# An antibody Fv against a PepSY domain-containing protein

A proline at the head of a helix, beside a loop and several strands, was the most distinctive residue of the site on the target, a PepSY domain-containing protein.

Target sequence: MKKLTALFAATAIALTAGLAQARDLGPDEALKLRDAGTIKSFEELNKNAIAKHPGSSVHDTELEEEYGRYIYQVELRDPQGVKWDLELDAATGAVLKDHQDD

Starting Fv: VH: EVQLVESGGGLVQPGGSLRLSCAASGFPVLLYNINWVRQAPGKGLEWVGEIRNLMLDGTTHYAESVKGRFTISRDDSKNSLYLQMNSLKTEDTAVYYCAREHRGRPSSGRSSNYFEPWGQGTTVTVSS VL: DIVMTQTPLSLSVTPGQPASISCKSSQSLRSGRGKYRLNWVLQKPGQSPQRLIYEHSNRASGVPDRFSGSGSGTDFTLKISRVEAEDVGVYYCMQIADPTTFGQGTKLEIK

Structure prediction before any mutation:
Amino acid sequence: MKKLTALFAATAIALTAGLAQARDLGPDEALKLRDAGTIKSFEELNKNAIAKHPGSSVHDTELEEEYGRYIYQVELRDPQGVKWDLELDAATGAVLKDHQDD
Amino acid sequence: EVQLVESGGGLVQPGGSLRLSCAASGFPVLLYNINWVRQAPGKGLEWVGEIRNLMLDGTTHYAESVKGRFTISRDDSKNSLYLQMNSLKTEDTAVYYCAREHRGRPSSGRSSNYFEPWGQGTTVTVSS
Amino acid sequence: DIVMTQTPLSLSVTPGQPASISCKSSQSLRSGRGKYRLNWVLQKPGQSPQRLIYEHSNRASGVPDRFSGSGSGTDFTLKISRVEAEDVGVYYCMQIADPTTFGQGTKLEIK
Repeated sequence: MKKLTALFAATAIALTAGLAQARDLGPDEALKLRDAGTIKSFEELNKNAIAKHPGSSVHDTELEEEYGRYIYQVELRDPQGVKWDLELDAATGAVLKDHQDD
Repeated sequence: EVQLVESGGGLVQPGGSLRLSCAASGFPVLLYNINWVRQAPGKGLEWVGEIRNLMLDGTTHYAESVKGRFTISRDDSKNSLYLQMNSLKTEDTAVYYCAREHRGRPSSGRSSNYFEPWGQGTTVTVSS
Repeated sequence: DIVMTQTPLSLSVTPGQPASISCKSSQSLRSGRGKYRLNWVLQKPGQSPQRLIYEHSNRASGVPDRFSGSGSGTDFTLKISRVEAEDVGVYYCMQIADPTTFGQGTKLEIK
């Protein structure tokens, strides 16, 4: 019986929600998730991002956790120097957002 | 304790070559972007180049002033990176720093990029 | 490349008085994710650079609260509310984009 555990977890979730931000994962965590098969390889995720803007290079990446989902954030620069911010579902490789950076 | 230590600086004639080392402790270099920054005597800081983490396939980028002459490489087994400097010019005289590009997550939950740690620097003098 | 322009290039300040350093970028540093990759670093005499302010307004761990950063878009400011002798050095703004660039530096001295 884990009512106290559930209450403690609910309290932790409420404290996390009070921070109003998703949590970034460090590189070590990202590698563990990839090795566990929880997320796609970085090569596949980057390829999916580049397919949205062919000829682009990957300039930055972050892995976030948001409410039990892993979001792979990618910053691209296309051949004309335009910056694109993408978010991918790291588990599926699907592109969730594609926005031109200011 | 995270630390970067540069070495390999010295006196070299114009046209010569020199290889600098940046040894890391307390973190694996392959997981971070690492930058080289130099400072000529009495001058400001100048970015030289970077090597990117493994999620970015370890790609390298260079300032125009050194492109084609300088090469950054990484040896994961020694947890170190190197700056190979060829065709050296007197204007390459500087203290050379390596710095880790850290991706911090403050209490607000948003990531941010900054350089920490910086090494102590190694001095390169290019003179006849 | 994004040009970072600092003013003034030198300051001479009486201890206990405020100081203000301006940094202007040649193009907006705002990312689409709402981040400003604008940092301030301090290089004390004879030392390597040390981080001071990140994401334009956040103090690094161990930095006294007399230091504050502000700004947006292309205009950023570092303020020291009460300058102390240990604050002597050269202050650089820098942006971490593609590629990283630095301001010229502002030398802070004590009168």

Nothing was measured at the bench: all structures and outcomes were computed. Numbering ran sequentially along each chain, without an antibody scheme. Each round altered the parent sequence, meaning the best design up to that point.

## Round 1

Light-chain Gly32Phe added a ring to CDR-L1 of the starting Fv, which could not be placed reliably on the target. Predicted binding surpassed that of the parent sequence, and the swap was kept. The phenylalanine lay against target Asp60, Glu62, Gln73, Val74 and Glu75, probably anchoring the loop across two strands.

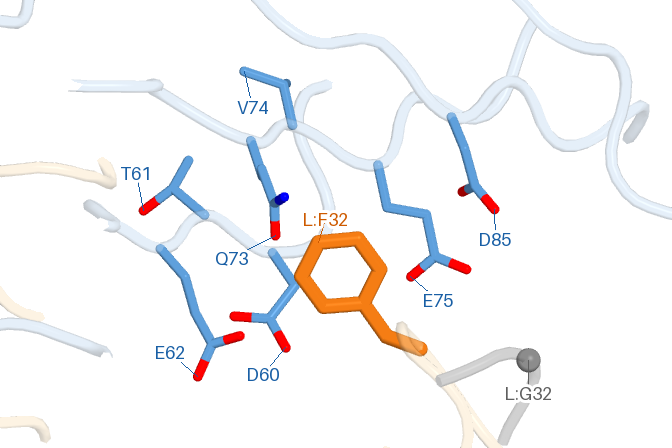
Light-chain Gly32Phe, with the old residue (gray) overlaid on the pose of the new (orange), beside target Asp60, Glu62, Gln73 and Glu75 (blue). These views use one predicted model apiece and draw its polar contacts as dashes; the text follows the consensus of the predictions, so the two can differ.

## Round 2

In heavy-chain Met55Phe + Ser111Leu, the methionine had contacted target Phe42 and Asn46, and the serine had hydrogen-bonded to target Asp24 and Glu62. Modelled association seemed to improve, and both swaps were retained. Phe55 met target Pro27 and Phe42, while Leu111 rested against target Asp24 and Glu62. Broader nonpolar contact may have helped, although neither swap could be credited alone.

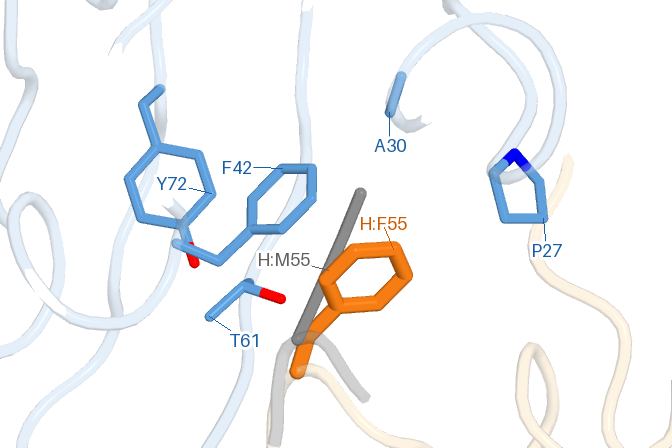
Heavy-chain Met55Phe near target Pro27, Ala30 and Phe42.

## Round 3

Heavy-chain Arg103Tyr replaced an arginine that had formed a salt bridge with target Asp60 and a hydrogen bond to the target Thr61 backbone. Put simply, the Fv was predicted to stick more tightly, and the tyrosine stayed. It lay against target Pro27, while heavy-chain Leu54 and Arg105 reached target Phe42 and Glu29, respectively. Aromatic rings pair well with proline, which plausibly helped outweigh the lost bridge.

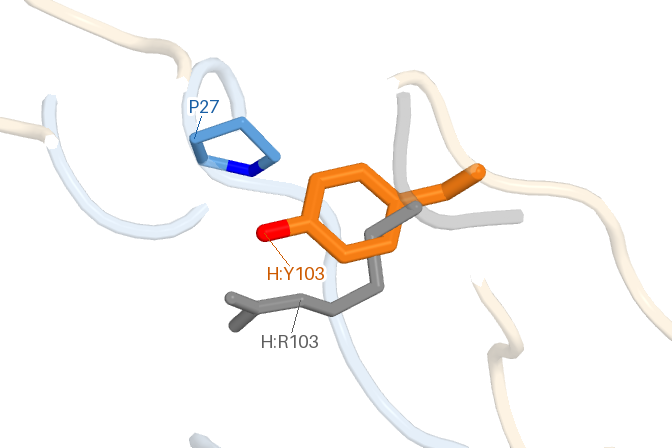
Heavy-chain Arg103Tyr at target Pro27, with the old binder superimposed on the new pose.

## Round 4

Heavy-chain Pro106Asp + Gly109Asn altered two CDR-H3 residues, of which only the glycine had held the target, through a main-chain hydrogen bond with its Asp24. The Fv ended up a stronger predicted binder and became the parent sequence. Asn109 preserved that bond and added contact with target Arg23, whereas Asp106 found no lasting partner. Either the added contact or altered loop flexibility could have been responsible.

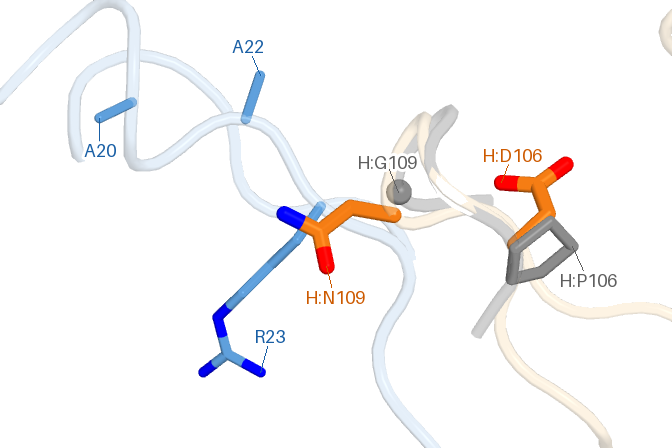
Heavy-chain Pro106Asp + Gly109Asn with target Ala20, Ala22 and Arg23.

## Round 5

Heavy-chain Leu31Asn + Tyr103Val changed two residues lying against target Pro27, the leucine also touching target Asp28. The computed effect on binding was strongly unfavorable, and both swaps were dropped. No reliable pose remained from which to read new contacts. Removing two nonpolar supports from the proline probably undermined the interface.

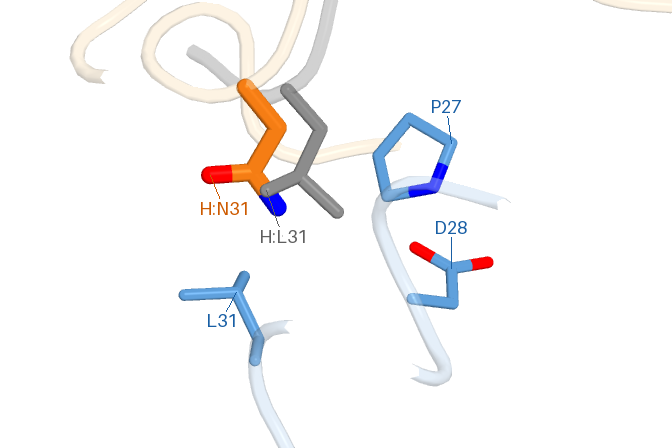
Heavy-chain Leu31Asn beside target Pro27, Asp28 and Leu31.

## Round 6

Heavy-chain Arg105Lys was combined with light-chain Ser31Gly + Lys35Gly. The arginine had hydrogen-bonded to the target Asp24 backbone, Lys35 had bridged target Asp24 and Glu62, and the serine had lacked a regular partner. Predicted binding trailed far behind that of the parent sequence, which stood. None of the replacements engaged the target consistently. Lost polar contacts, or a CDR-L1 loosened by two glycines, may have contributed.

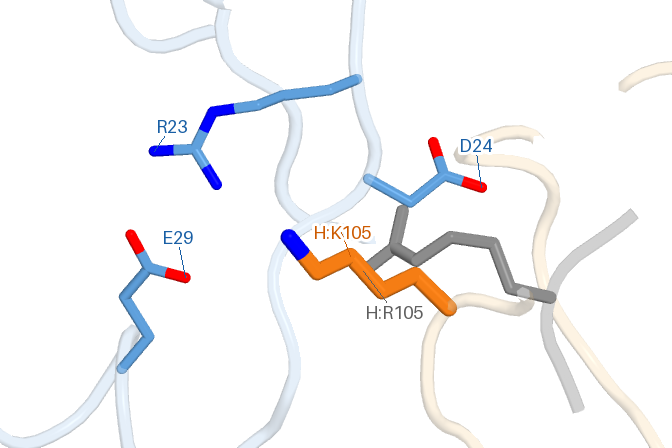
Heavy-chain Arg105Lys near target Arg23, Asp24 and Glu29.

## Round 7

Heavy-chain Phe55Leu accompanied light-chain Arg37Lys + Asp98Thr. On the target, the phenylalanine had contacted Pro27, Ala30, Phe42 and Asn46, the arginine had bridged Asp60 and Glu62, and the aspartate had grazed His59. Modelled association seemed to deteriorate sharply, and the set was discarded. Leu55 retained only target Pro27 and Phe42, Lys37 bridged only target Asp60, and Thr98 made no lasting contact. Reduced packing and charge pairing were both plausible causes.

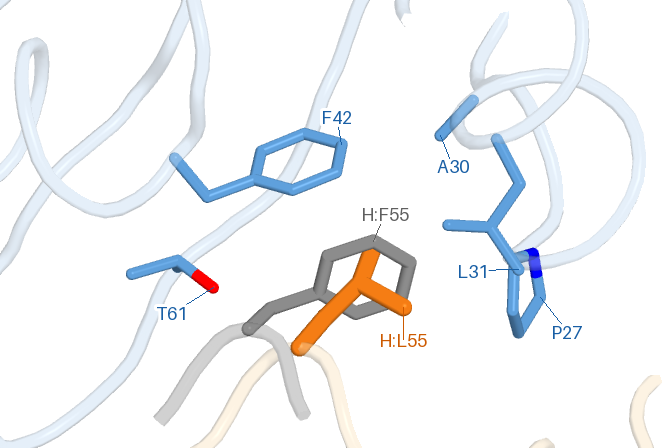
Heavy-chain Phe55Leu with target Pro27, Ala30 and Phe42.

## Round 8

Heavy-chain Tyr32Met removed a CDR-H1 ring that had rested on target Pro27. The Fv was predicted to stick less tightly, so the tyrosine remained. Methionine only brushed the proline, suggesting that a flexible hydrophobic chain could not replace a flat aromatic face there.

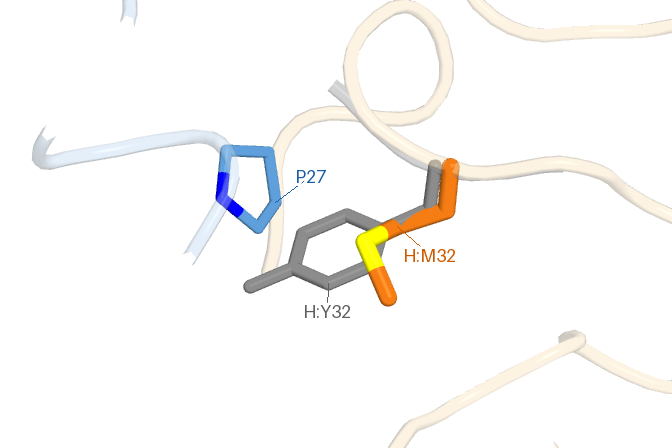
Heavy-chain Tyr32Met at target Pro27.

## Round 9

Heavy-chain Asn113Arg replaced a CDR-H3 residue with no persistent target contact. The result was a stronger binder in the prediction, and it was carried forward. Arg113 formed a salt bridge with target Asp60, and light-chain Asp98 gained one with target Arg77. A long, positive side chain probably suited this acidic strand.

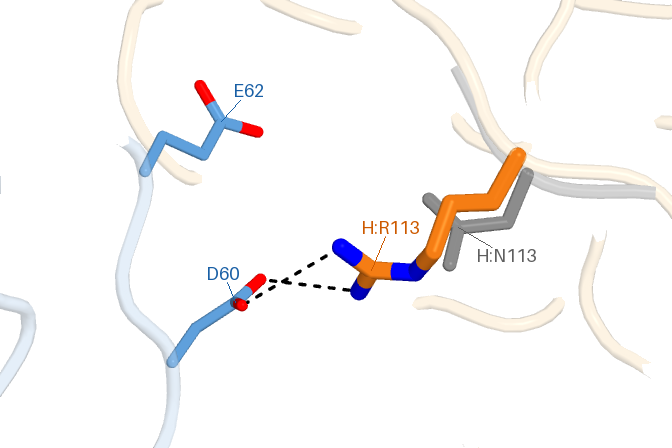
Heavy-chain Asn113Arg beside target Asp60 and Glu62.

## Round 10

Heavy-chain Leu111Pro was joined by light-chain Phe32Trp + Asp98Glu. On the target, the leucine had touched Asp24 and Leu25, its backbone hydrogen-bonding to the former; the phenylalanine had covered the strands; and the aspartate had bridged Arg77. The predicted effect was markedly unfavorable, and nothing was kept.

Pro111 scarcely reached target Asp24, and heavy-chain Arg105 and Asn109 lost their bonds to that residue. Trp32 and Glu98 preserved their predecessors' contacts. Proline, lacking a backbone amide hydrogen, was therefore the likeliest cause, though it was not tested alone.

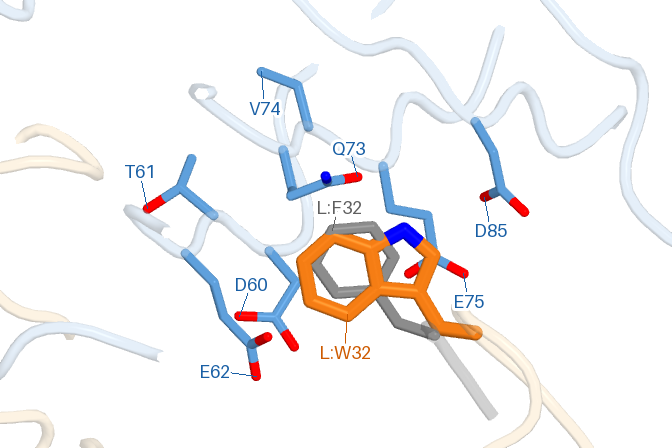
Light-chain Phe32Trp with target Asp60, Glu62, Gln73, Glu75 and Asp85.

## Round 11

Light-chain Phe32Val + Arg33Tyr exchanged the ring covering the strands and an arginine that had bridged target Asp24, Glu62 and Glu64. Computed binding fell far short of that of the parent sequence, which was retained. Val32 contacted only target Asp85, and Tyr33 lay against target Glu62 and Gln73 without salt bridges. Losses of both surface and charge may have mattered.

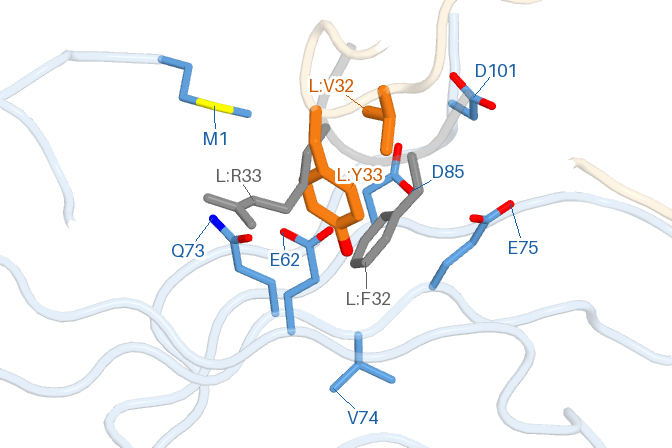
Light-chain Phe32Val + Arg33Tyr near target Glu62, Gln73 and Asp85.

## Round 12

In heavy-chain Tyr103Leu + light-chain Asp98Phe, the tyrosine had lain on target Pro27 and the aspartate had paired with target Arg77. Predicted association appeared to worsen greatly, and neither swap was adopted. Leu103 only skimmed the proline, while Phe98 traded the salt bridge for contact with target His59. As in round 5, a preference for a ring at heavy-chain position 103 was plausible but not isolated.

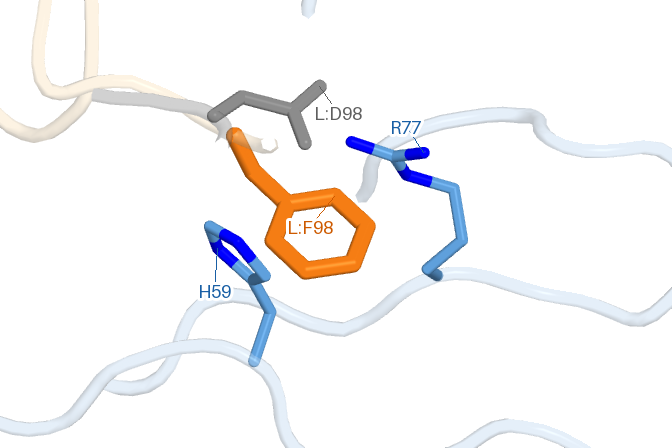
Light-chain Asp98Phe with target His59 and Arg77.

## Round 13

Light-chain Phe32Val alone replaced the ring spanning target Asp60 to Glu62, Gln73 to Glu75, and Asp85. The Fv was expected to stick much less tightly, and phenylalanine stayed. Valine made only glancing contact with target Asp85 and Asp101. This swap was thus sufficient for a large loss, probably because the short, branched side chain could not cover the strands.

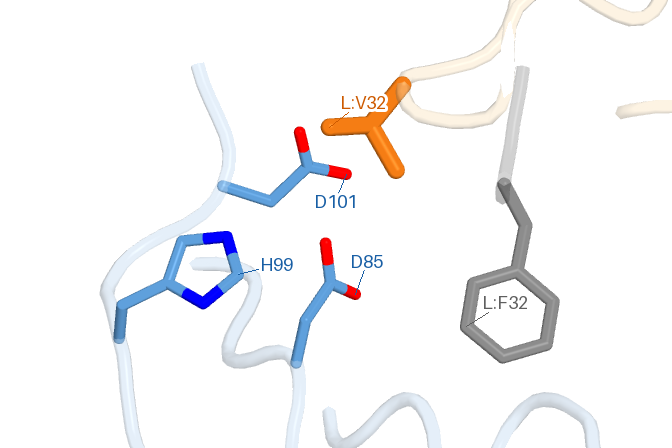
Light-chain Phe32Val near target Asp85, His99 and Asp101, with the old binder overlaid on the new pose.

## Round 14

Heavy-chain Tyr32Asn + Leu111Ser replaced a ring on target Pro27 and the leucine against target Asp24 and Leu25. The Fv came out a weaker predicted binder and was set aside. Asn32 left the proline, while Ser111 held target Asp24 and hydrogen-bonded to target Glu62 but lost target Leu25. Diminished nonpolar contact was a likely explanation, consistent with rounds 2 and 8.

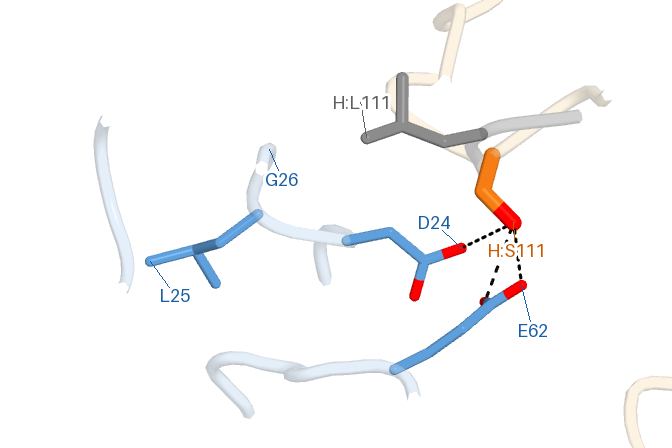
Heavy-chain Leu111Ser beside target Asp24, Leu25 and Glu62.

## Round 15

Light-chain Arg33Asn + Asp98Glu altered the arginine bridging target Asp24, Glu62 and Glu64 and the aspartate paired with target Arg77. The modelled effect was unfavorable, leaving the parent sequence unchanged. Asn33 hydrogen-bonded to target Glu62 and Gln73, and Glu98 bridged target Arg77 and Lys83. Losing a positive charge among the acids probably cost more than these contacts returned, although the swaps were not separated.

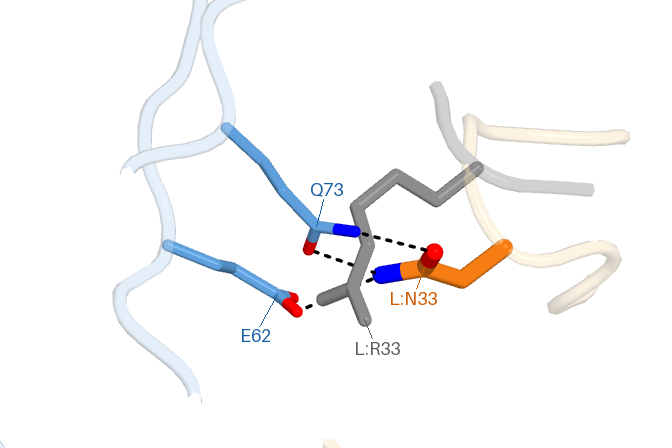
Light-chain Arg33Asn at target Glu62 and Gln73, with the old binder superimposed on the new pose.

## Round 16

Heavy-chain Asp57Gly was combined with light-chain Arg30Leu + Ala97Val. The alanine had grazed target His59, and the other two had lacked stable contacts. Predicted binding exceeded that of the parent sequence, and all three swaps were kept. Val97 made a backbone hydrogen bond to target His59, while Gly57 and Leu30 remained unengaged. Heavy-chain Arg52 also bonded to that histidine, and heavy-chain Arg110 bridged target Asp24, as light-chain Lys35 lost its salt bridges. The loops may have resettled, but the contacts did not single out a responsible swap.

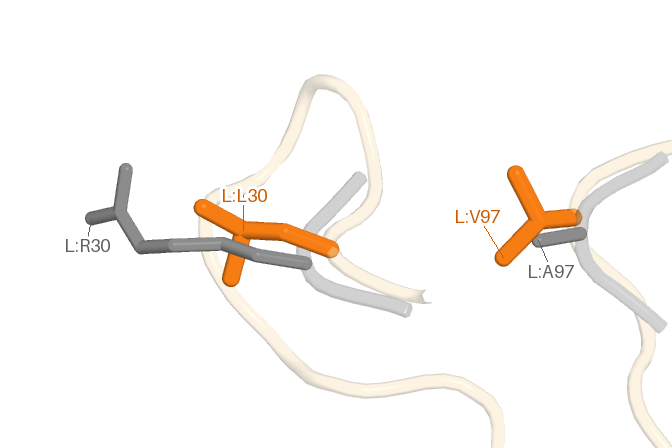
Light-chain Arg30Leu + Ala97Val, with no target residue near enough to be drawn.

## Final design and interface preferences

The round 16 variant was the best overall, with far better predicted binding than the starting Fv and a confidently modelled interface.

Final Fv: VH: EVQLVESGGGLVQPGGSLRLSCAASGFPVLLYNINWVRQAPGKGLEWVGEIRNLFLGGTTHYAESVKGRFTISRDDSKNSLYLQMNSLKTEDTAVYYCAREHYGRDSSNRLSRYFEPWGQGTTVTVSS VL: DIVMTQTPLSLSVTPGQPASISCKSSQSLLSFRGKYRLNWVLQKPGQSPQRLIYEHSNRASGVPDRFSGSGSGTDFTLKISRVEAEDVGVYYCMQIVDPTTFGQGTKLEIK

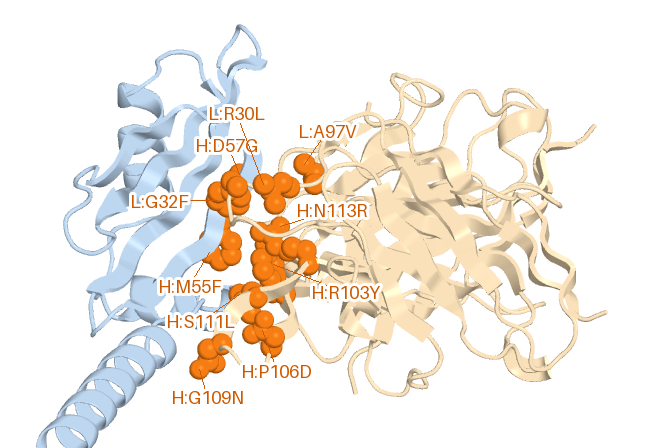
The final complex, with the target pale blue, the binder pale orange and side chains differing from the start as orange spheres.

The predictions favored aromatic rings on two target surfaces. Light-chain Phe32 covered the strands, where glycine and valine fared worse. Heavy-chain Tyr32, Phe55 and Tyr103, together with heavy-chain Leu31, surrounded target Pro27, and single swaps supported both tyrosines.

Around the acidic target residues Asp24, Asp60, Glu62 and Glu64, the predictions favored arginine at heavy-chain position 113 and, on the weaker evidence of combined swaps, at light-chain positions 33 and 37. Placement mattered, since heavy-chain position 103 did better with tyrosine. Heavy-chain Asn109 and Leu111 held target Asp24 through their backbones, and acidic light-chain Asp98 complemented target Arg77.

The changes to avoid, by these predictions, were replacing the rings with aliphatic or small polar side chains, neutralizing the bridging arginines and, probably, placing proline where the CDR-H3 backbone bonded to the target.